# Designing an antibody Fv against archaeal elongation factor 1-beta

The target is elongation factor 1-beta from Archaea, a nucleotide exchange factor in protein synthesis. The site lies mostly on its beta strands, where hydrophobic side chains are bordered by charged ones.

Target sequence: MGDVIVLIRVMPEDVGTDIEAIREEVKKRIPEGVRLRGLETKDIAFGLKAINVVVQMKDGAGGPDAVQQSFEKIPHVQSAEIMDMGLL

Starting Fv: VH: QVQLVQSGAEVKKPGASVKVSCETSGYTFTSYGYSWVRQAPGHGLEWMGWIGRNPGFTNYAQKLQGRVTMTTDTSTSTAYMELRSLRSDDTAVYYCARSQRFFSKFDYWGQGTLVTVSS VL: DIQMTQSPSSVSASVGDRVTITCRASQGIEKFLAWFQHKPGKAPKLLIYAASNLQSGVPSRFSGSGSGTDFTLTISSLQPEDFATYYCQQGYLLTRTFGQGTRLEIK

In silico complex, binder last:
């Protein structure tokens, strides 16, 4: 297979942030040629949650950085960080 | 020769904690993630969680969330699993396995560590 | 979590028999399924990964098939050393789930 899997952690600004709204924005911002495999909301500490986003794409063009940068622009997102990636 | 060697058996009282080590050799430690799997007597295999190649990423089985912590030490090529607030039903053999995510390829396993929790 | 259901729970078979064990996922997992052999007192042993890929060092009498929700492990000619419990495991997203196991007895 020539696909890559990318794990991106999306962090909200604070504990009061509407996580479901961010999850919906992530779904809307999946670029053409990128497949959303799933999302998982994970408790980090003291009520703060993160959204783990798993995407799949062809190796090479457009890349994980474009997806990460798209997620950083979601309202009320503090950061979006590539946590891991690997070939299938 | 890929090898995962686990720490020895432990006997614990309810409420205590246990930390099992999994020392690896024969490959590049940081090229893999590590899963922990346990088997209680008379039961099947139960996946406990995973720590990825980036140690900031962990994912635990829902029933263990809040009680388990998985870590790695790259300087010693060792993975760790700590289970807190032990109960009698945590009595099990605990295994580490190196893993490639997305293929369910747990190709090498440690020998197992028996943890007995009894009053 | 994705639940994995194995069938049968146990099977008795003779040396030389063809044995088939099935595994069903509660939702589609594509081909992200593995099969393990587990004998008492030993670590589990990977047999099949990605539904159909034979792990290095595993005898060719073992094979896997399926995709989506329905998967099969086949032992084409049962040998005495194949007495064990067999587990399927899904690895579709961030969690892993084992089936409840199938105990294979040689008779």
């Amino acid at each position: 297979m020539g696909d890559v899997i990318v794990l991106i952690r999306v962090m909200p600004e604070d504990v009061g942030t509407d996580i479901e709204a961010i999850r919906e924005e992530v779904k809307k911002r999946i670029p053409e040629g990128v497949r959303l495999r799933g999302l998982e909301t994970k408790d980090i500490a003291f009520g703060l949650k993160a959204i783990n986003v798993v995407v799949q794409m062809k190796d090479g063009a457009g890349g994980p950085d474009a997806v990460q940068q798209s997620f950083e622009k979601i309202p009320h997102v503090q950061s979006a960080e590539i946590m891991d990636m690997g070939l299938l | 020769q890929v090898q995962l060697v686990q720490s020895g058996a432990e006997v614990k009282k309810p409420g205590a904690s246990v930390k099992v080590s999994c020392e690896t050799s024969g490959y590049t430690f940081t090229s893999y993630g590590y899963s922990w799997v346990r088997q209680a007597p008379g039961h099947g295999l139960e996946w406990m969680g995973w720590i990825g190649r980036n140690p900031g990423f962990t994912n635990y089985a829902q029933k263990l969330q809040g009680r388990v912590t998985m870590t790695t030490d790259t300087s010693t090529s060792t993975a760790y699993m700590e289970l807190r607030s032990l109960r009698s039903d945590d009595t099990a053999v605990y295994y580490c396995a190196r893993s490639q995510r997305f293929f369910s390829k747990f190709d090498y396993w440690g020998q197992g560590t028996l943890v007995t929790v009894s009053s | 979590d994705i639940q994995m259901t194995q069938s049968p729970s146990s099977v008795s078979a003779s040396v030389g028999d063809r044995v088939t064990i099935t595994c069903r996922a509660s939702q589609g997992i594509e081909k992200f399924l593995a099969w393990f052999q587990h004998k008492p007192g030993k670590a589990p042993k990977l047999l099949i990964y990605a539904a159909s890929n034979l792990q290095s060092g595993v005898p060719s009498r073992f094979s896997g098939s399926g995709s989506g929700t329905d998967f099969t492990l086949t032992i084409s000619s049962l040998q005495p050393e194949d007495f064990a419990t067999y587990y399927c495991q899904q690895g579709y997203l961030l969690t892993r789930t084992f089936g409840q196991g199938t105990r294979l007895e040689i008779k």

None of these binders has been made or assayed, and all structures and binding effects are predictions.

Binder residues carry H: for the heavy chain or L: for the light chain, and unprefixed residues belong to the target. Numbering is sequential along each chain. Each trial is compared with the parent sequence, the best design so far, and its substitutions are carried forward only where stated.

## The CDR3 loops and their neighbours

Trial 1. What happens with H:p.Pro55Leu in CDR-H2 plus H:p.Gln100Arg and H:p.Arg101Gly in CDR-H3? H:Arg101 grazes Gly86, and the other two residues have no steady target contact.

Result: The variant is less likely to bind, by the model. H:Leu55 rests against Glu81 and Met83, while H:Arg100 and H:Gly101 only brush Asp84. Other contacts shift in both directions, so no single cause stands out.

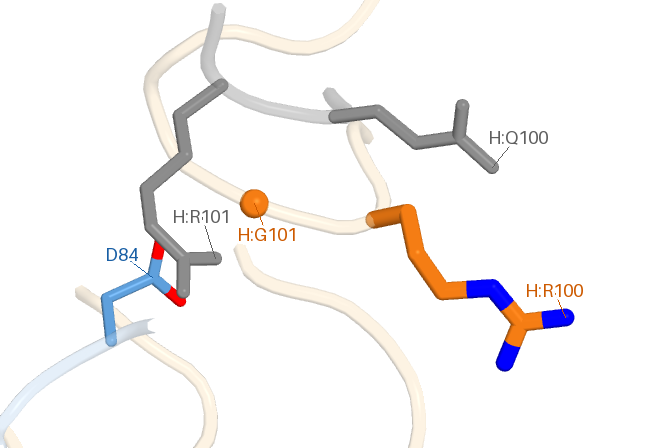
H:p.Arg101Gly and H:p.Gln100Arg near Asp84, with the old binder laid onto the new pose, old side chains in gray, new ones in orange and target residues in blue. Dashes in these pictures mark polar contacts in a single prediction; the text goes by what most predictions agree on, which may be fewer bonds.

Trial 2. How do two tyrosines fare, H:p.Phe103Tyr in CDR-H3 and L:p.Leu94Tyr in CDR-L3? H:Phe103 has no steady contact, whereas L:Leu94 sits among Leu7, Glu40, Asn52 and Val54.

Result: Binding becomes far less likely, by the model. The complex cannot be placed reliably, so the new contacts are unknown. Tyrosine may be too bulky for the leucine's space, but either substitution could be responsible.

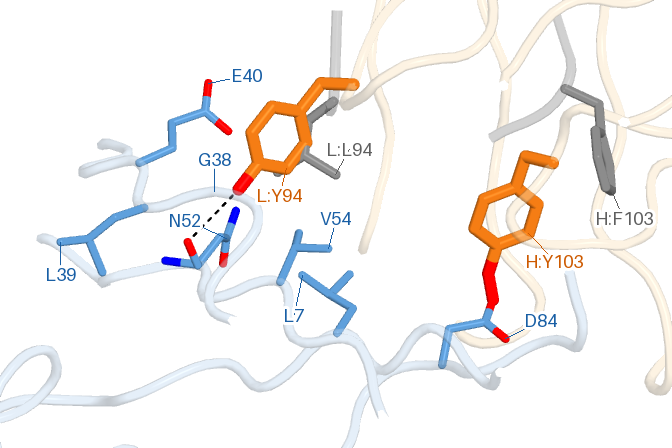
L:p.Leu94Tyr and H:p.Phe103Tyr, with Leu7, Glu40, Asn52, Val54 and Asp84.

Trial 3. What follows from L:p.Tyr92Val and L:p.Leu94Ile, both in CDR-L3? L:Tyr92 hydrogen-bonds to Arg35, lies against Arg37 and also bonds to Arg37 through its own backbone. L:Leu94 touches Leu7, Glu40, Asn52 and Val54.

Result: The model finds this design about as likely to bind as the parent sequence. L:Val92 keeps only the backbone bond. L:Ile94 loses Val54 but gains a backbone hydrogen bond to Glu40, which L:Thr95 now bonds to as well. These gains may offset the losses.

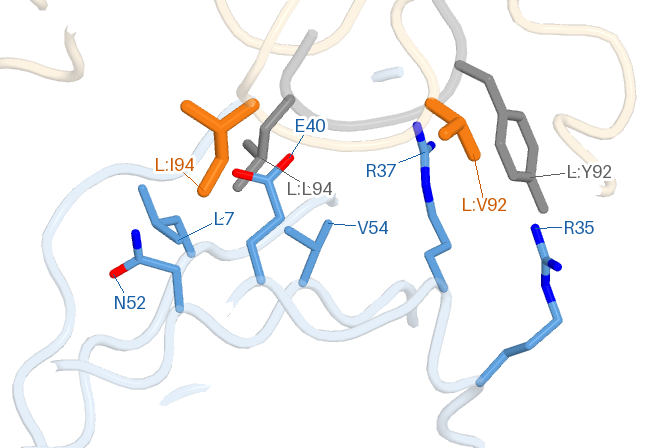
L:p.Leu94Ile and L:p.Tyr92Val, with Leu7, Arg35, Arg37 and Glu40.

Trial 4. What comes of combining H:p.Asn54Ile in CDR-H2 with H:p.Arg101Ser and H:p.Phe102Ala in CDR-H3? H:Asn54 contacts Met83, H:Arg101 grazes Gly86, and H:Phe102 covers Ile5 and Val54.

Result: This design is more likely to bind, by the model, and becomes the parent sequence. H:Ile54 stays on Met83, H:Ser101 skims Asp84 through Gly86, and the H:Ala102 backbone hydrogen-bonds to Asp84. H:Phe103 now reaches Val54, and L:Glu30 gains a salt bridge to Arg37. Removing one ring plausibly lets its neighbour take over the hydrophobic surface, although no substitution is isolated here.

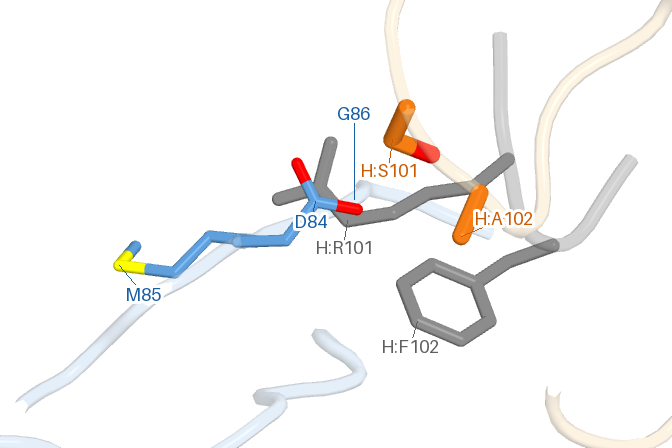
H:p.Phe102Ala and H:p.Arg101Ser beside Asp84, Met85 and Gly86, with the old binder laid onto the new pose.

Trial 5. How does the design respond to H:p.Ser101Phe, L:p.Tyr92Phe and L:p.Leu94Arg? The serine skims Asp84 through Gly86, the tyrosine holds Arg37, and the leucine touches Leu7, Glu40, Asn52 and Val54.

Result: By the model, it is far less likely to bind, and no dependable pose emerges. Burying arginine's charge beside Leu7 and Val54 could be costly even with Glu40 nearby, but the two phenylalanines may contribute.

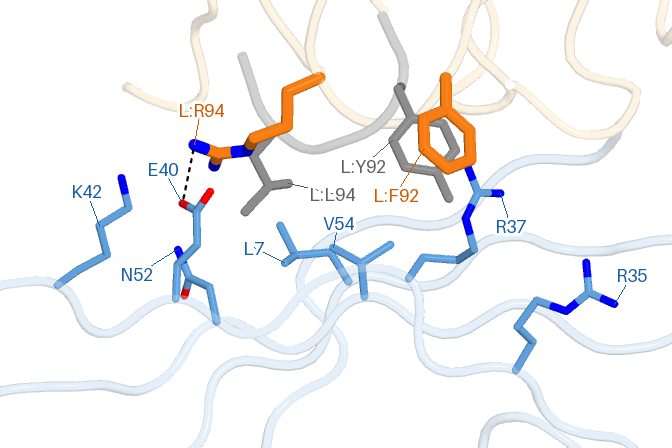
L:p.Leu94Arg and L:p.Tyr92Phe, with Leu7, Arg37, Glu40 and Val54.

Trial 6. What does L:p.Tyr92Gly do alone? The tyrosine lies against Arg37 and hydrogen-bonds to it through the binder's backbone.

Result: Glycine makes binding less likely, by the model. The backbone bond survives, but neither this position nor L:Leu93 still rests against Arg37. Since valine is tolerated alongside another substitution in trial 3, the ring may be dispensable, and glycine may instead leave the loop too flexible.

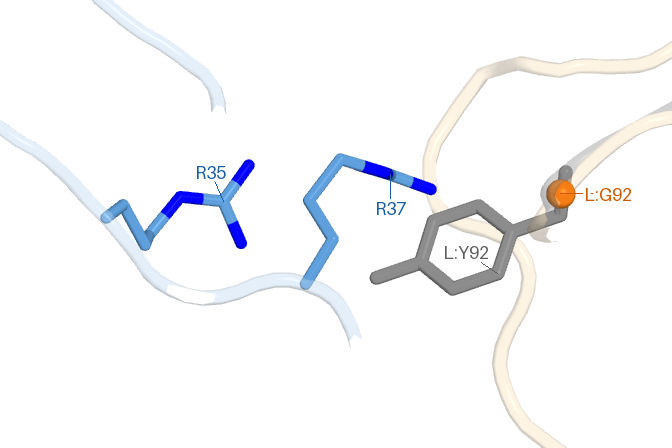
L:p.Tyr92Gly beside Arg35 and Arg37.

Trial 7. What is the effect of H:p.Asn59Pro, H:p.Ala102Thr and L:p.Leu93Tyr? H:Asn59 in CDR-H2 brushes Glu40 and Lys42, the H:Ala102 backbone bonds to Asp84, and L:Leu93 in CDR-L3 contacts Arg37, Gly38 and Val54.

Result: The model rates the variant far less likely to bind and cannot settle on a pose. Proline may distort the backbone, or the larger side chains may crowd the interface, but there are no contacts to decide between these ideas.

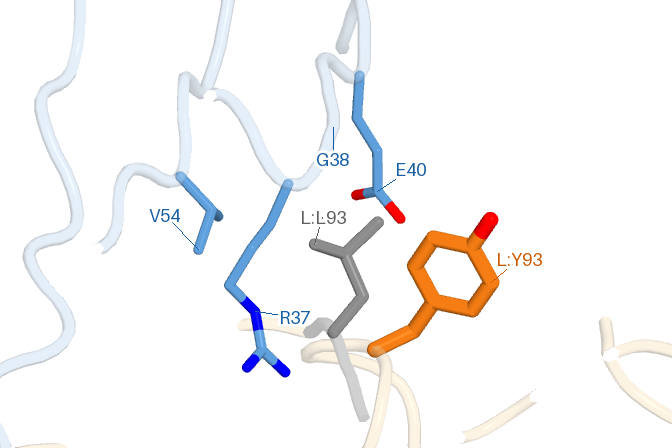
L:p.Leu93Tyr near Arg37, Gly38, Glu40 and Val54, with the variant laid onto the earlier design's pose.

## CDR-H2 and the surface around Leu7 and Met83

Trial 8. What happens when H:p.Phe57Trp in CDR-H2 accompanies H:p.Phe103Leu? H:Phe57 rests on Leu7 and Met83, and H:Phe103 on Ile5 and Val54.

Result: The pair leaves the design far less likely to bind, by the model. H:Trp57 keeps both partners and adds Arg9, while H:Leu103 retains only Ile5. The light chain also loses contacts with Arg37 and Ile5. Poorer coverage of Val54 is a plausible cause, though tryptophan's bulk could also disturb the fit.

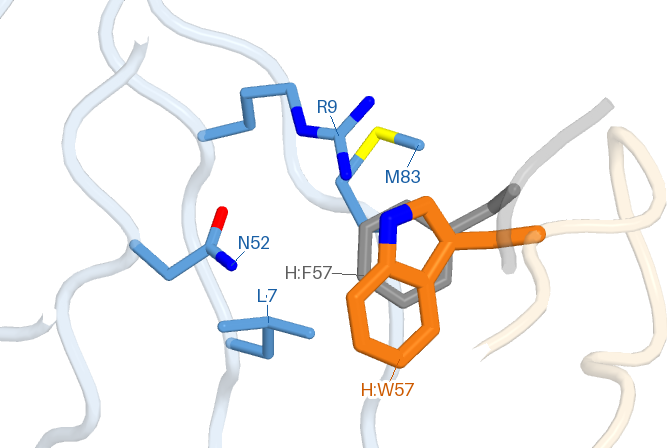
H:p.Phe57Trp, with Leu7, Arg9, Asn52 and Met83.

Trial 9. What does restoring the starting residue with H:p.Ile54Asn do? The isoleucine lies against Met83.

Result: Binding is about equally likely, by the model. H:Asn54 makes only glancing contact with Ile82 and Met83. This suggests that the gain in trial 4 comes mainly from one or both CDR-H3 substitutions.

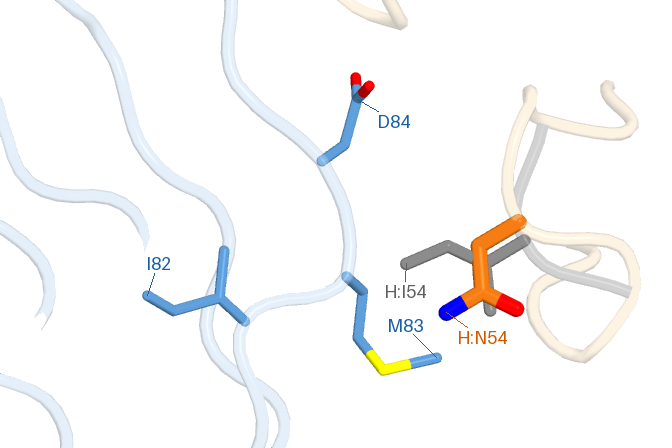
H:p.Ile54Asn beside Ile82, Met83 and Asp84.

Trial 10. How do H:p.Phe57Gln, H:p.Ser101Thr and L:p.Leu94Trp fare together? The phenylalanine covers Leu7 and Met83, the serine skims Asp84 through Gly86, and the leucine touches Leu7, Glu40, Asn52 and Val54.

Result: This variant is far less likely to bind, by the model. H:Gln57 loses Leu7, while H:Thr101 behaves like serine. L:Trp94 adds Gly38, Leu39 and a hydrogen bond to Glu40, yet L:Asp1 ends up near the like-charged Glu40 and L:Glu30 loses its bridge to Arg37. Lost hydrophobic cover and poorer charge pairing probably outweigh the additions.

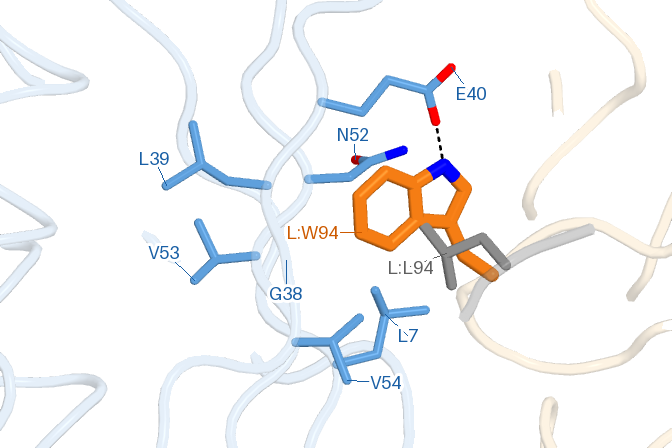
L:p.Leu94Trp, with Leu7, Gly38, Leu39, Glu40, Asn52 and Val54.

Trial 11. What follows from H:p.Arg53Lys in CDR-H2 and H:p.Gln100Val? H:Arg53 forms a salt bridge with Asp84 and a hydrogen bond to the Met85 backbone, while H:Gln100 grazes Asp84.

Result: The modelled likelihood of binding hardly moves. H:Lys53 keeps the salt bridge without the hydrogen bond, and H:Val100 remains peripheral. Either positive side chain appears able to partner Asp84.

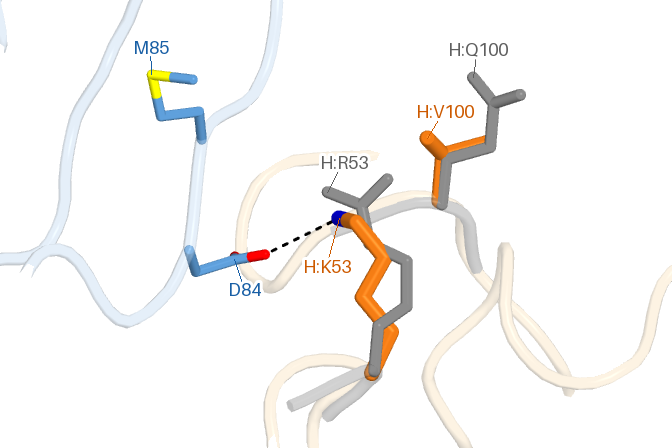
H:p.Arg53Lys and H:p.Gln100Val near Asp84 and Met85.

Trial 12. What comes of H:p.Phe57Met with H:p.Phe103Ala? The first ring contacts Leu7 and Met83, the second Ile5 and Val54.

Result: By the model, binding is far less likely, with no trustworthy pose. Removing both rings probably strips away much of the hydrophobic contact, though their separate shares are unknown.

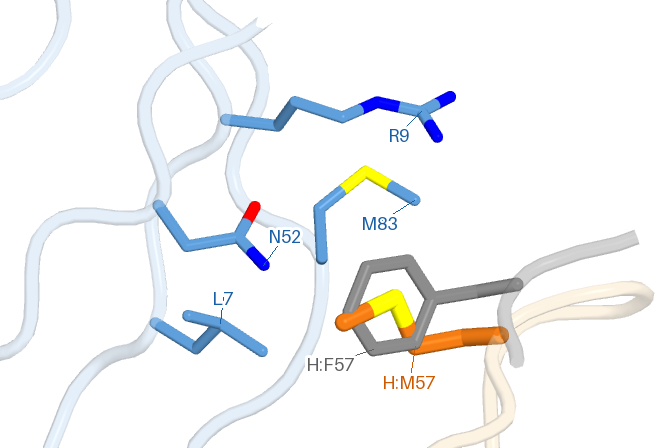
H:p.Phe57Met, with Leu7, Arg9, Asn52 and Met83.

## The rim of the interface

Trial 13. What does H:p.Asn59Trp do? The asparagine only just reaches Glu40 and Lys42.

Result: The design is about as likely to bind as before, by the model. H:Trp59 settles against both residues, and the H:Thr58 backbone bonds to Lys42. However, L:Glu30 loses its bridge to Arg37 and L:Leu94 leaves Val54, which may cancel the benefit.

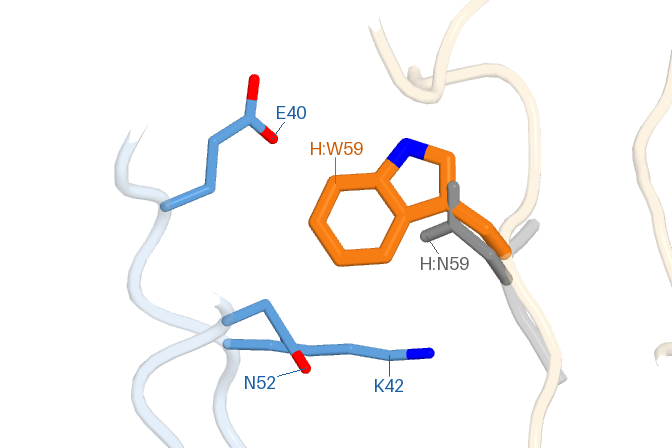
H:p.Asn59Trp near Glu40, Lys42 and Asn52.

Trial 14. How does the interface take H:p.Ser101Asp? The serine lightly touches Asp84, Met85 and Gly86.

Result: The model sees binding as neither clearly more nor less likely. H:Asp101 leans on Met85 and the heavy chain gains hydrogen bonds to Lys42 and Asp43, but the bridge from L:Glu30 to Arg37 disappears. This looks like another even exchange.

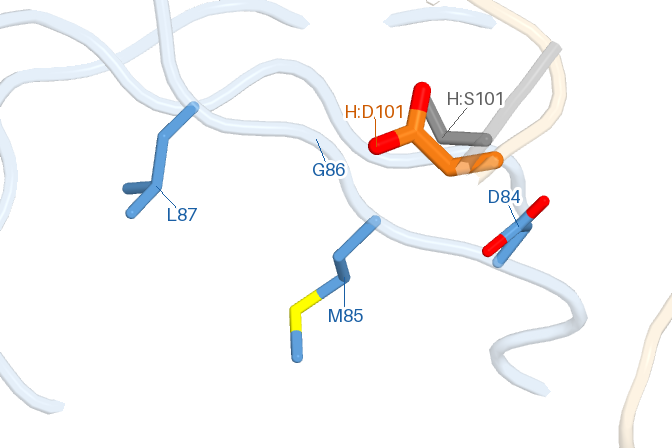
H:p.Ser101Asp beside Asp84, Met85, Gly86 and Leu87.

Trial 15. What is the effect of H:p.Pro55Asn? The proline makes no lasting contact with the target.

Result: Asparagine makes the design more likely to bind, by the model, and enters the parent sequence. H:Asn55 hydrogen-bonds to the Ile82 backbone and rests on Met83. H:Ile54 gains Asp84 and H:Phe57 regains Asn52, although H:Arg53 loses its salt bridge. An amide suits exposed strand backbone, and removing proline may also let the loop settle closer.

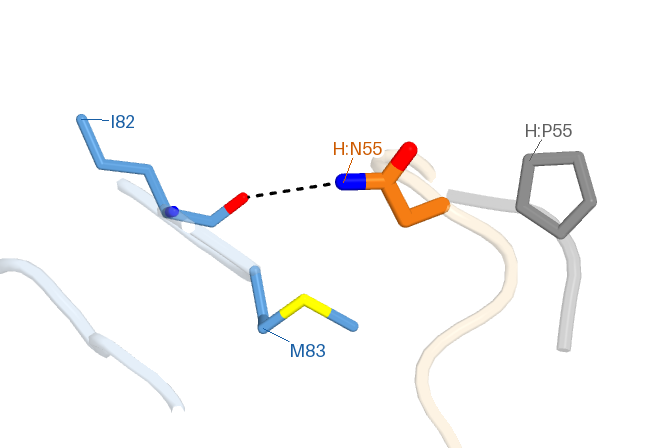
H:p.Pro55Asn beside Ile82 and Met83.

## The surface around Ile5, Arg37 and Val54

Trial 16. What happens with H:p.Ile54Val, L:p.Glu30Ile and L:p.Leu93Arg? H:Ile54 touches Met83 and Asp84, L:Glu30 in CDR-L1 forms salt bridges with Arg35 and Arg37, and L:Leu93 contacts Arg37, Gly38 and Val54.

Result: The combination is far less likely to bind, by the model. L:Ile30 merely brushes Gln56, and L:Arg93 trades its packing for a hydrogen bond to the Arg37 backbone. H:Val54 keeps Met83, but H:Arg53 and H:Asn55 lose their contacts. Removing a negative charge and adding a positive one beside two target arginines is a likely cause.

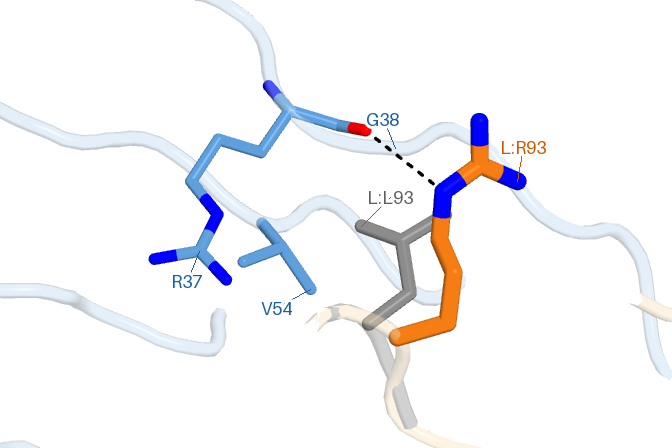
L:p.Leu93Arg, with Arg37, Gly38 and Val54.

Trial 17. How do H:p.Asn55Leu, H:p.Ser101Gly and H:p.Phe103Trp fare? The asparagine bonds to Ile82 and touches Met83, the serine skims Asp84 through Gly86, and the phenylalanine covers Ile5 and Val54.

Result: The model makes binding far less likely. H:Leu55 contacts Glu81 and Met83 without the hydrogen bond, H:Gly101 grazes Asp84, and H:Trp103 adds Leu7. Leucine and glycine also occupy these positions in trial 1, which casts suspicion on them without isolating either.

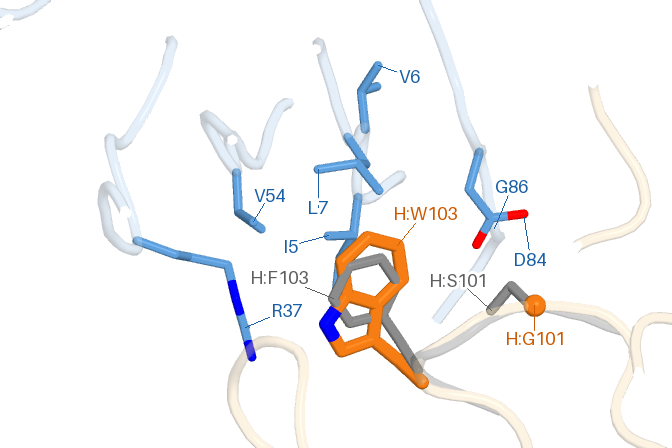
H:p.Phe103Trp and H:p.Ser101Gly, with Ile5, Leu7, Val54 and Asp84.

Trial 18. What comes of pairing H:p.Arg53Lys with H:p.Phe103Trp? H:Arg53 hydrogen-bonds to the Met85 backbone, and H:Phe103 covers Ile5 and Val54.

Result: Binding is more likely, by the model, and both substitutions are kept. H:Lys53 holds the Met85 bond and restores the Asp84 salt bridge, although H:Asn55 loses its bond to Ile82. H:Trp103 spreads over Ile5, Val6, Leu7, Val54, Asp84 and Met85. The larger ring probably fills this surface better, but lysine may share the credit. The loss in trial 17 therefore seems to depend on tryptophan's companions there.

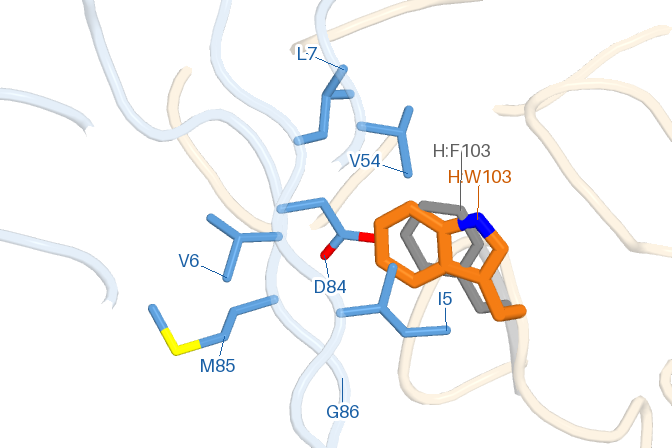
H:p.Phe103Trp, with Ile5, Val6, Leu7, Val54, Asp84 and Met85.

## The whole interface

The design from trial 18 is the best overall and is far more likely to bind than the starting Fv, by the model. It carries H:p.Arg53Lys, H:p.Asn54Ile, H:p.Pro55Asn, H:p.Arg101Ser, H:p.Phe102Ala and H:p.Phe103Trp, with the light chain unchanged.

Final Fv: VH: QVQLVQSGAEVKKPGASVKVSCETSGYTFTSYGYSWVRQAPGHGLEWMGWIGKINGFTNYAQKLQGRVTMTTDTSTSTAYMELRSLRSDDTAVYYCARSQSAWSKFDYWGQGTLVTVSS VL: DIQMTQSPSSVSASVGDRVTITCRASQGIEKFLAWFQHKPGKAPKLLIYAASNLQSGVPSRFSGSGSGTDFTLTISSLQPEDFATYYCQQGYLLTRTFGQGTRLEIK

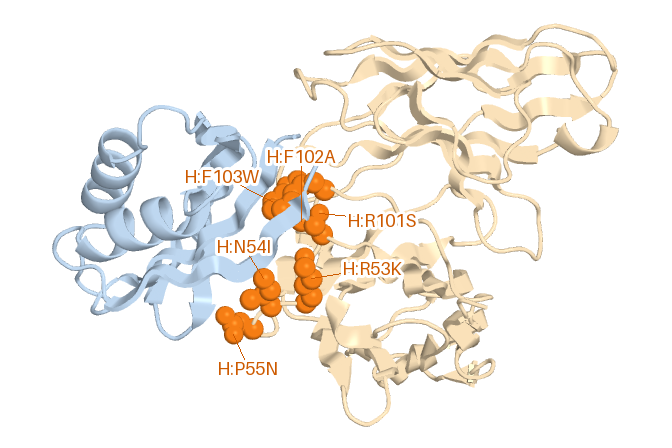
The final complex, with the target in pale blue, the binder in pale orange and side chains that differ from the start as orange spheres.

The predictions favor hydrophobic cover over Ile5, Leu7, Val54 and Met83, supplied by the rings of H:Trp103 and H:Phe57 and the medium-sized aliphatic side chains of L:Leu93 and L:Leu94. Beside the tryptophan, they favor the small pair H:Ser101 and H:Ala102, with the alanine's backbone bonding to Asp84.

Around that centre, they favor complementary chemistry: positive H:Lys53 by Asp84, negative L:Glu30 by Arg35 and Arg37, and the small polar H:Asn55 by Ile82 and Met83. Positions H:54, H:59 and H:101 each tolerate a quite different side chain.

The predictions disfavor glycine at L:92. From combined substitutions only, they also argue against removing the rings at H:57 and H:103, placing aromatic or positive residues at L:93 and L:94, losing the acid at L:30, and pairing H:Leu55 with H:Gly101. Added contacts bring no dependable predicted gain, so each has to be weighed against those it displaces.